Mutations in a minibinder against a Caudoviricetes dihydrofolate reductase

Target, dihydrofolate reductase from Caudoviricetes: MLQLVFATCNTKTVDGRNEIAFGLGDGLPWGHIPQDMKNFKARTDNSILIMGAKTFMSFRKPLPGRRHVVVCKSLSTAPQTKDGTYASEIMYDDEFERFLNGDVIITSTATKEYPWDTTVSRNNMAVSIIGGKKLIQQALTRVDQVVHTNIIKDHRVNSDVQMPEELIYTMRNQYKMVENHWYQCDEVTQIIETVYKVK

Starting minibinder, 83 residues: MSSSDDDNYIRVKIVRKKKGNEISSTSNYDDEEEIEIAADFMLEVEKALIKYGTNLEKIEAKLRELAKKFGLEDRVEIELKVE

Structure prediction before any mutation:
């Protein structure tokens, strides 16, 4: 089962225009929300994580208990987490496209931690694409499920990476909402985790 | 107070019809019309959660009203936790 797992925050620019916040520097525009991290862990449990190089480099260290497959440009040096851990599995941009089309991809390891090949397929029991923006845009409409978290703040948030409104519109029109999970995270923060499935 | 076990939550799921003892493996619909009705219902649920989520009395009443309005009373699971 192939899924997208990502979060956004509907907010305003300083001059009052609507925008959909997604990223800020190497972190999140809304900061740390414990319930969102708990939900993310639950949704990606026993899952192969697929992510872009910038997303992998934003981690302090690899997330425990899950395979990390990092999508890189051809001939790139394997990315590292902030603590210096190399990506153990790599997929190139053209291989990510083939993966989305249903191919079995042999993942390259930058550090050669194993003496054997690793593989990933969209038909694996659990595969999660977790970011960044480019991979989410490429994979939308081509996954079996979307788990989207709507971050709701009582104030505006800053961001340097936004999602286009068209992406959210496409998600809502191409998929059916089957679950809505609201949480009161603190006095200024609510989240709604929404599960979308193929029609 | 800082854990999700302490947080107030509202969870709304579309499930298979409870009649006929069918076990839902996923939230499934048998035809296009039922799929469209359930999608519209969930959009209204999202709006209600945004508007009333902090008011558990109003949100519970609104969710029951929506389920009745869309004819989905037998196909919706609603779970609320208040600390």
């Amino acid at each position: 089962m192939l899924q997208l797992v990502f979060a956004t925050c509907n907010t305003k620019t300083v001059d009052g225009r609507n925008e959909i916040a997604f990223g800020l520097g190497d972190g999140l525009p809304w900061g740390h929300i414990p319930q969102d991290m708990k939900n993310f862990k639950a949704r990606t449990d026993n899952s192969i994580l697929i992510m872009g190089a910038k997303t992998f480099m934003s981690f302090r260290k690899p997330l425990p208990g899950r395979r990390h497959v990092v999508v890189c440009k051809s001939l790139s040096t394997a990315p590292q987490t902030k603590d210096g851990t190399y990506a153990s599995e790599i997929m190139y941009d053209d291989e990510f496209e083939r993966f989305l089309n249903g191919d079995v991809i042999i993942t390259s390891t930058a550090t050669k931690e194993y003496p054997w090949d690793t593989t990933v397929s969209r038909n694996n029991m659990a595969v999660s694409i977790i970011g960044g923006k480019k991979l989410i845009q490429q994979a939308l409409t081509r996954v079996d499920q979307v788990v989207h978290t709507n971050i709701i703040k009582d104030h505006r948030v800053n961001s340097d990476v936004q999602m286009p409104e068209e992406l959210i519109y496409t998600m809502r029109n191409q998929y059916k909402m089957v679950e809505n999970h609201w949480y009161q995270c603190d006095e200024v923060t609510q989240i709604i985790e929404t599960v979308y499935k193929v029609k | 107070m800082s854990s999700s076990d302490d947080d107030n939550y509202i969870r709304v799921k579309i499930v298979r019809k409870k009649k006929g003892n069918e076990i839902s493996s996923t939230s499934n619909y048998d035809d296009e019309e039922e799929i469209e009705i359930a999608a519209d219902f969930m959009l209204e649920v999202e709006k209600a959660l945004i508007k009333y989520g902090t008011n558990l009395e109003k949100i519970e009443a609104k969710l029951r009203e929506l389920a009745k309005k869309f004819g989905l009373e037998d196909r919706v699971e609603i779970e609320l936790k208040v600390e």

The site centred on a target strand running from K176 to Q184. The binder's first strand paired with it through backbone hydrogen bonds, while its first helix lay against target residues including R172, M177, N180, W182 and I192. All mutations were in the binder, and residues numbered above 83 always belong to the target. The structures and binding effects described here were all computed, and none was measured experimentally.

Trial 1 combined S4W, S27K and M42L. Neither serine had a lasting target contact, whereas M42 lay along M177 to N180 and hydrogen-bonded to N180 through its backbone. The variant was predicted to bind much more weakly and could not be placed reliably on the target. Branched leucine may have fitted less well than flexible methionine, but its effect was not isolated.

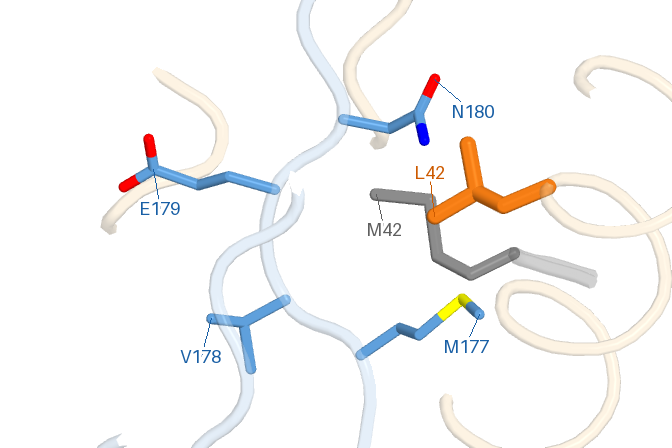
M42L beside target M177, V178, E179 and N180, with the old side chain in gray, the new in orange and target residues in blue. The close-ups each come from a single predicted structure, whose polar contacts are dashed; the text goes by what most predictions agree on, which may be fewer bonds.

Trial 2 made K13R in the first strand, where lysine rested against E179 and H181. Predicted binding was essentially unchanged, and the start remained the running best. Arginine touched only E179, so keeping a positive charge near that glutamate may have been enough.

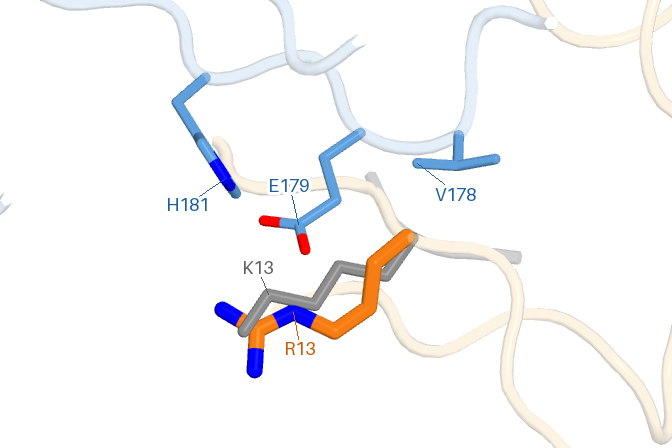
K13R with target V178, E179 and H181.

Trial 3 introduced I10K, I35E and M42H. I10 had met W182 with both backbone and side chain, I35 had touched K176, and M42 had covered M177 to N180. The modelled interaction became far weaker, leaving no dependable binding geometry. Making these nonpolar side chains polar probably cost hydrophobic packing.

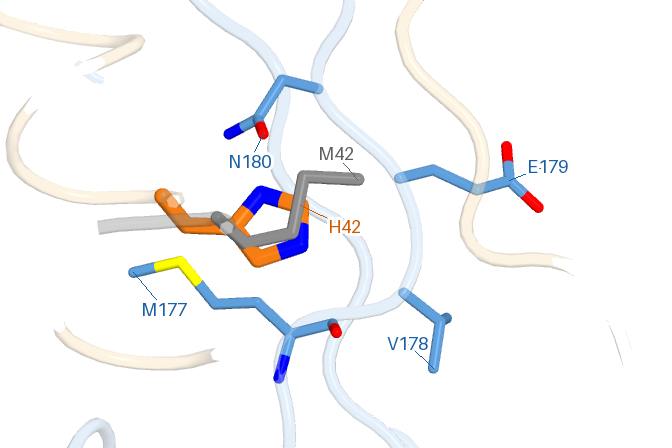
M42H with target M177, V178, E179 and N180.

Trial 4 tested N8Y, at a loop residue whose backbone paired with that of Q184. The variant was a poorer predicted binder. The backbone bond survived, and binder L43 and I50 gained contacts with R172 and I152, while R11 and K13 lost their packing against Y183 and H181. This mixed exchange did not clearly explain the decline.

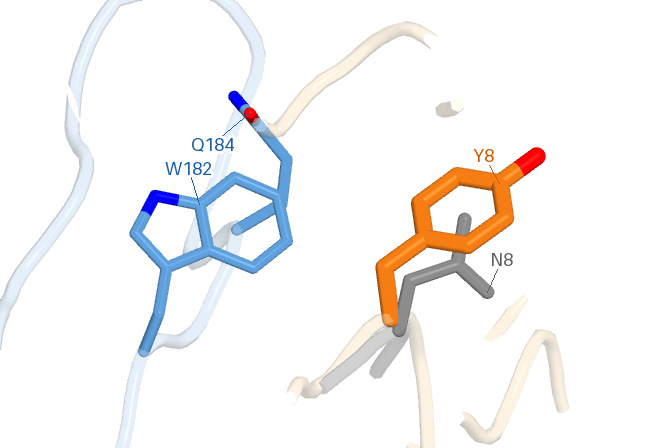
N8Y with target W182 and Q184.

In trial 5, D7E lengthened a loop residue that only grazed target Q35, Q184 and C185. The mutation was computed to be about neutral and was not kept. Glutamate merely brushed Q184, consistent with a peripheral position.

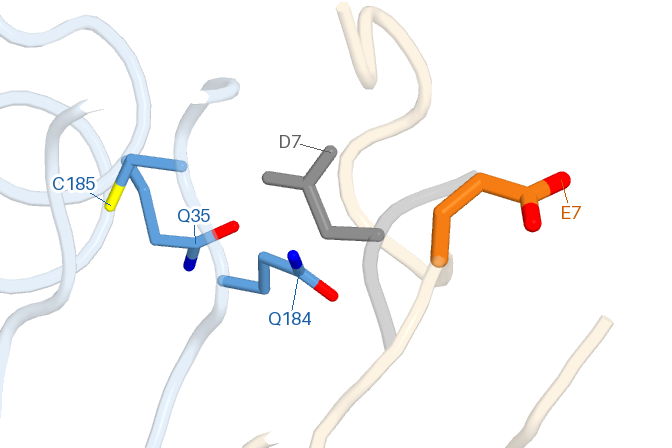
D7E with target Q35, Q184 and C185.

Trial 6 brought together S4T, S27E and L49E. Of the original residues, only L49 steadily touched the target, at W182. The set was computed to be strongly unfavorable, and no trustworthy complex emerged. A carboxylate against the tryptophan ring was a plausible cause, although the serine replacements could have contributed.

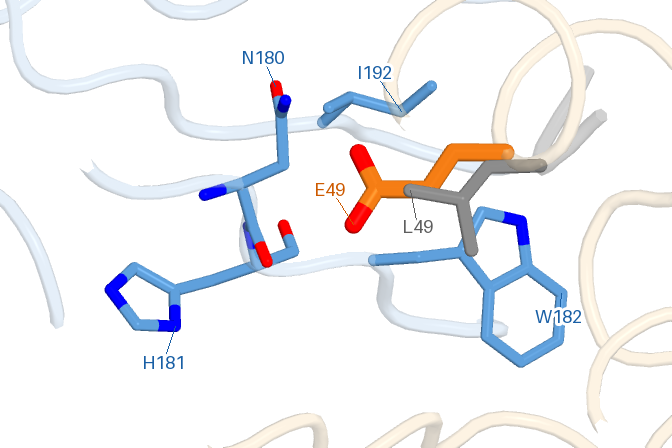
L49E laid onto the earlier design's pose, with target N180, H181, W182 and I192.

Trial 7 paired N8I with I10D, at residues whose backbones bonded to Q184 and W182, respectively. Predicted binding was much weaker, and the binder's position became uncertain. Aspartate is poorly suited to strands and could not replace isoleucine's hydrophobic contact with W182, making it the likelier cause.

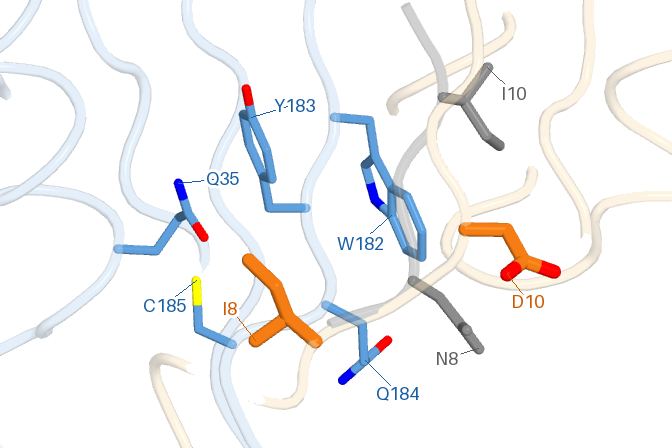
I10D and N8I laid onto the earlier design's pose, near target W182, Y183 and Q184.

Trial 8 made L49I alone, exchanging the helix leucine against W182 for its isomer. The result was a far poorer predicted binder with no reliable placement. Because hydrophobicity hardly changed, shape probably mattered: isoleucine branches closer to the backbone and is less at home in a helix.

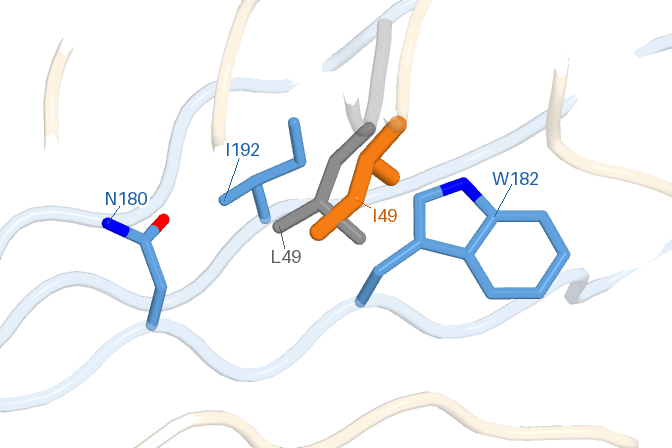
L49I with target N180, W182 and I192.

Trial 9 combined I10L, M42I and K62R. I10 had contacted W182 and M42 the stretch from M177 to N180, while K62, in the second helix, had no regular target partner. The modelled interaction weakened sharply, and no definite arrangement was found. Position 10 or 42 may have required a particular shape as well as nonpolar character.

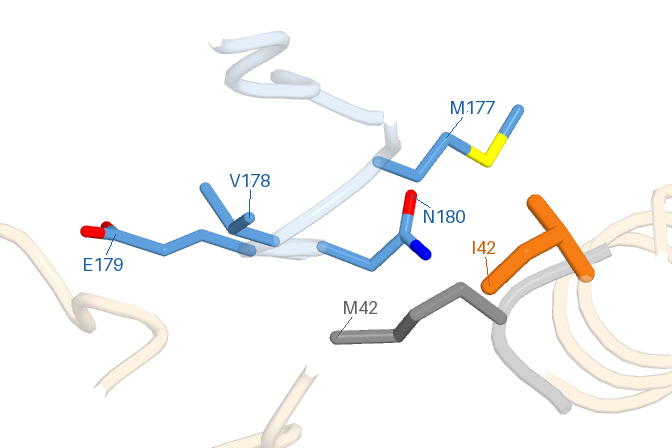
M42I laid onto the earlier design's pose, with target M177 to N180.

In trial 10, G53L added a side chain to a loop residue that skimmed W182. The variant was predicted to bind more weakly. L53 reached I152 and Q190, and binder L56 met W182, while K13 lost H181. The added contacts may not have compensated for losing glycine's backbone freedom.

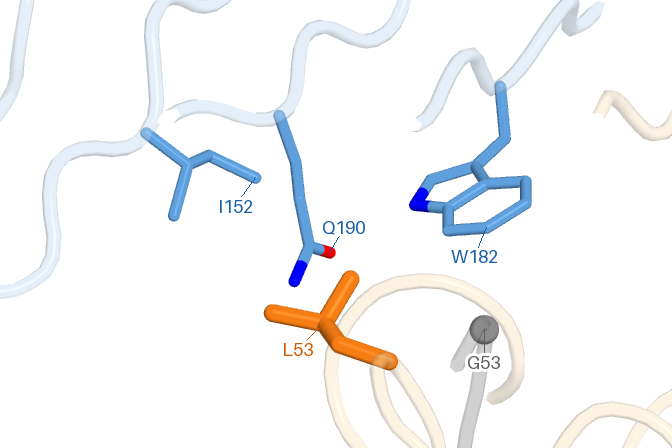
G53L with target I152, W182 and Q190.

Trial 11, still built on the starting design, made N8L and L43W. N8 had paired with the Q184 backbone, and L43 had lightly touched R172 and M177. This variant was a much poorer predicted binder, and its contacts could not be assigned. Tryptophan may have crowded the helix face, but N8L could not be excluded as a cause.

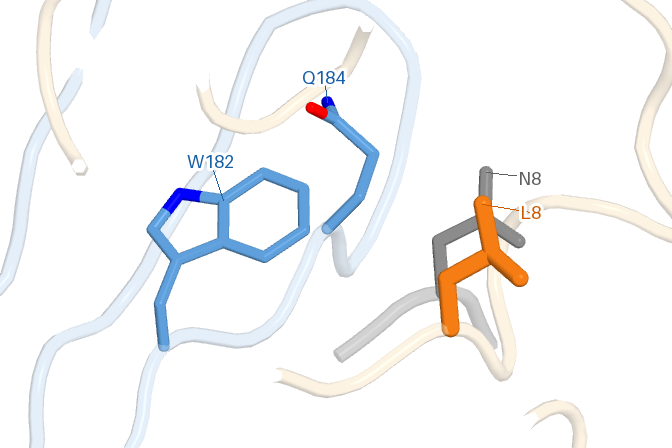
N8L with target W182 and Q184.

Trial 12 introduced E46Q and T54R. E46 had formed a salt bridge with R172, and T54 had only glancing contacts with W182, Q184 and Q190. The variant was predicted to bind more tightly and became the running best. Q46 lay against M177 and N180 and hydrogen-bonded to N180 and T194, while R54 bonded to the E187 backbone and touched Q190. An amide can both donate and accept hydrogen bonds, which may suit this polar patch, although neither mutation was tested alone. Contact changes elsewhere matched those of trial 4 and so were unlikely to explain the gain.

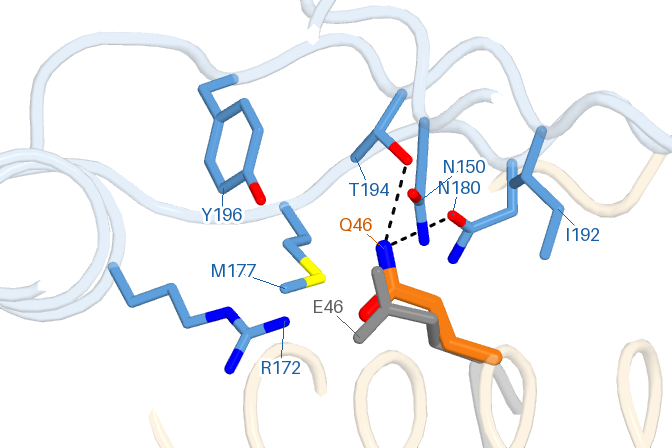
E46Q with target residues including R172, M177, N180 and T194.

Trial 13 added N8L, K13R and G53A to that design. N8 had bonded to Q184, K13 had touched E179, and G53 had grazed W182. The combination was computed to be unfavorable and was dropped. L8 and R13 kept those contacts, A53 rested on W182, and R54 gained a salt bridge with D154, but L43 and Q46 lost packing against R172 and N180. Since K13R alone had been neutral, position 8 or 53 was more likely responsible.

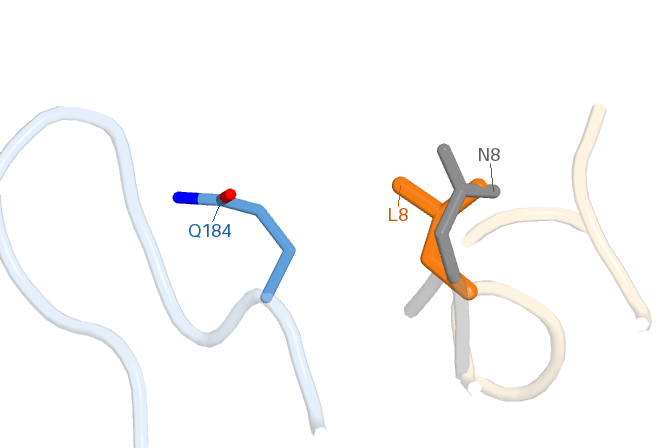
N8L with target Q184.

Trial 14 made D40E, R54E and I59F. R54 had contacted E187 and Q190, whereas helix residues D40 and I59 had no persistent target contacts. The modelled interaction got stronger, and all three mutations were carried forward. E54 lay against W182 and Q184 and hydrogen-bonded to Q184, while E40 and F59 still lacked steady partners. The binder also shifted: N8, Y9 and I10 lost contacts along W182 to Q184, and N21 and E22 engaged that stretch instead. The gain may have reflected this move toward the second strand, which could not be assigned to any one mutation.

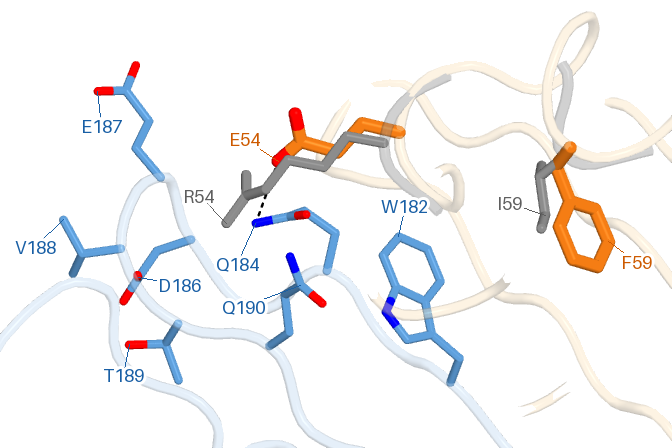
R54E and I59F with target residues including W182, Q184, E187 and Q190.

Trial 15 tested A39N, at a first-helix alanine in marginal contact with M177. The variant was a better predicted binder and became the running best. N39 hydrogen-bonded to the backbones of R172, Y175 and M177 and nestled against K176 and M177. Binder D30 gained a salt bridge with K176, I35 reached K199, and the I50 backbone bonded to Q190, while N21 and T26 lost contacts. The short amide probably anchored the helix to backbone groups that alanine's methyl could not engage.

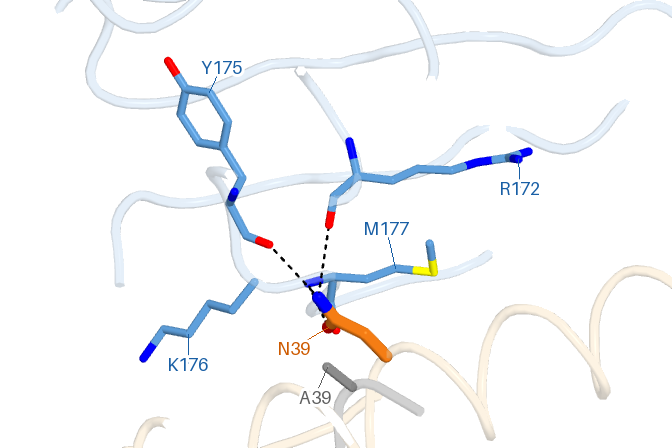
A39N with target R172, Y175, K176 and M177.

The overall best design carried A39N, D40E, E46Q, T54E (by way of arginine) and I59F. It was predicted to bind far more tightly than the start, with a confidently modelled interface.

Final sequence: MSSSDDDNYIRVKIVRKKKGNEISSTSNYDDEEEIEIANEFMLEVQKALIKYGENLEKFEAKLRELAKKFGLEDRVEIELKVE

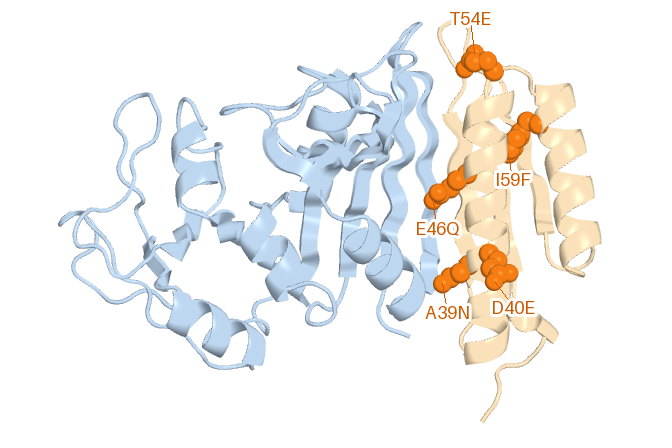
The whole final complex, with the target in pale blue, the binder in pale orange and side chains that differ from the start as orange spheres.

Overall, the predictions favored a binder that paired a strand with the target's exposed strand and covered the adjoining side chains with a helix. In the final model the second strand did the pairing, through the backbones of I23, S25 and S27 opposite W182, N180 and V178. On the helix, the favored pattern was amides at 39 and 46, for the target backbone around Y175 and for N180 and T194, set among nonpolar side chains: I35 against K176, M42 and L43 against M177, L49 against W182, and I50 against I152 and I192. Acidic loop residues D30 and E54 met K176 and Q184 at either end.

The predictions disfavored isoleucine at binder position 49, tyrosine at 8 and leucine in place of G53. With less certainty, because the mutations came in groups, they also argued against replacing M42, enlarging L43, or putting charge at the nonpolar positions 10, 35 and 49.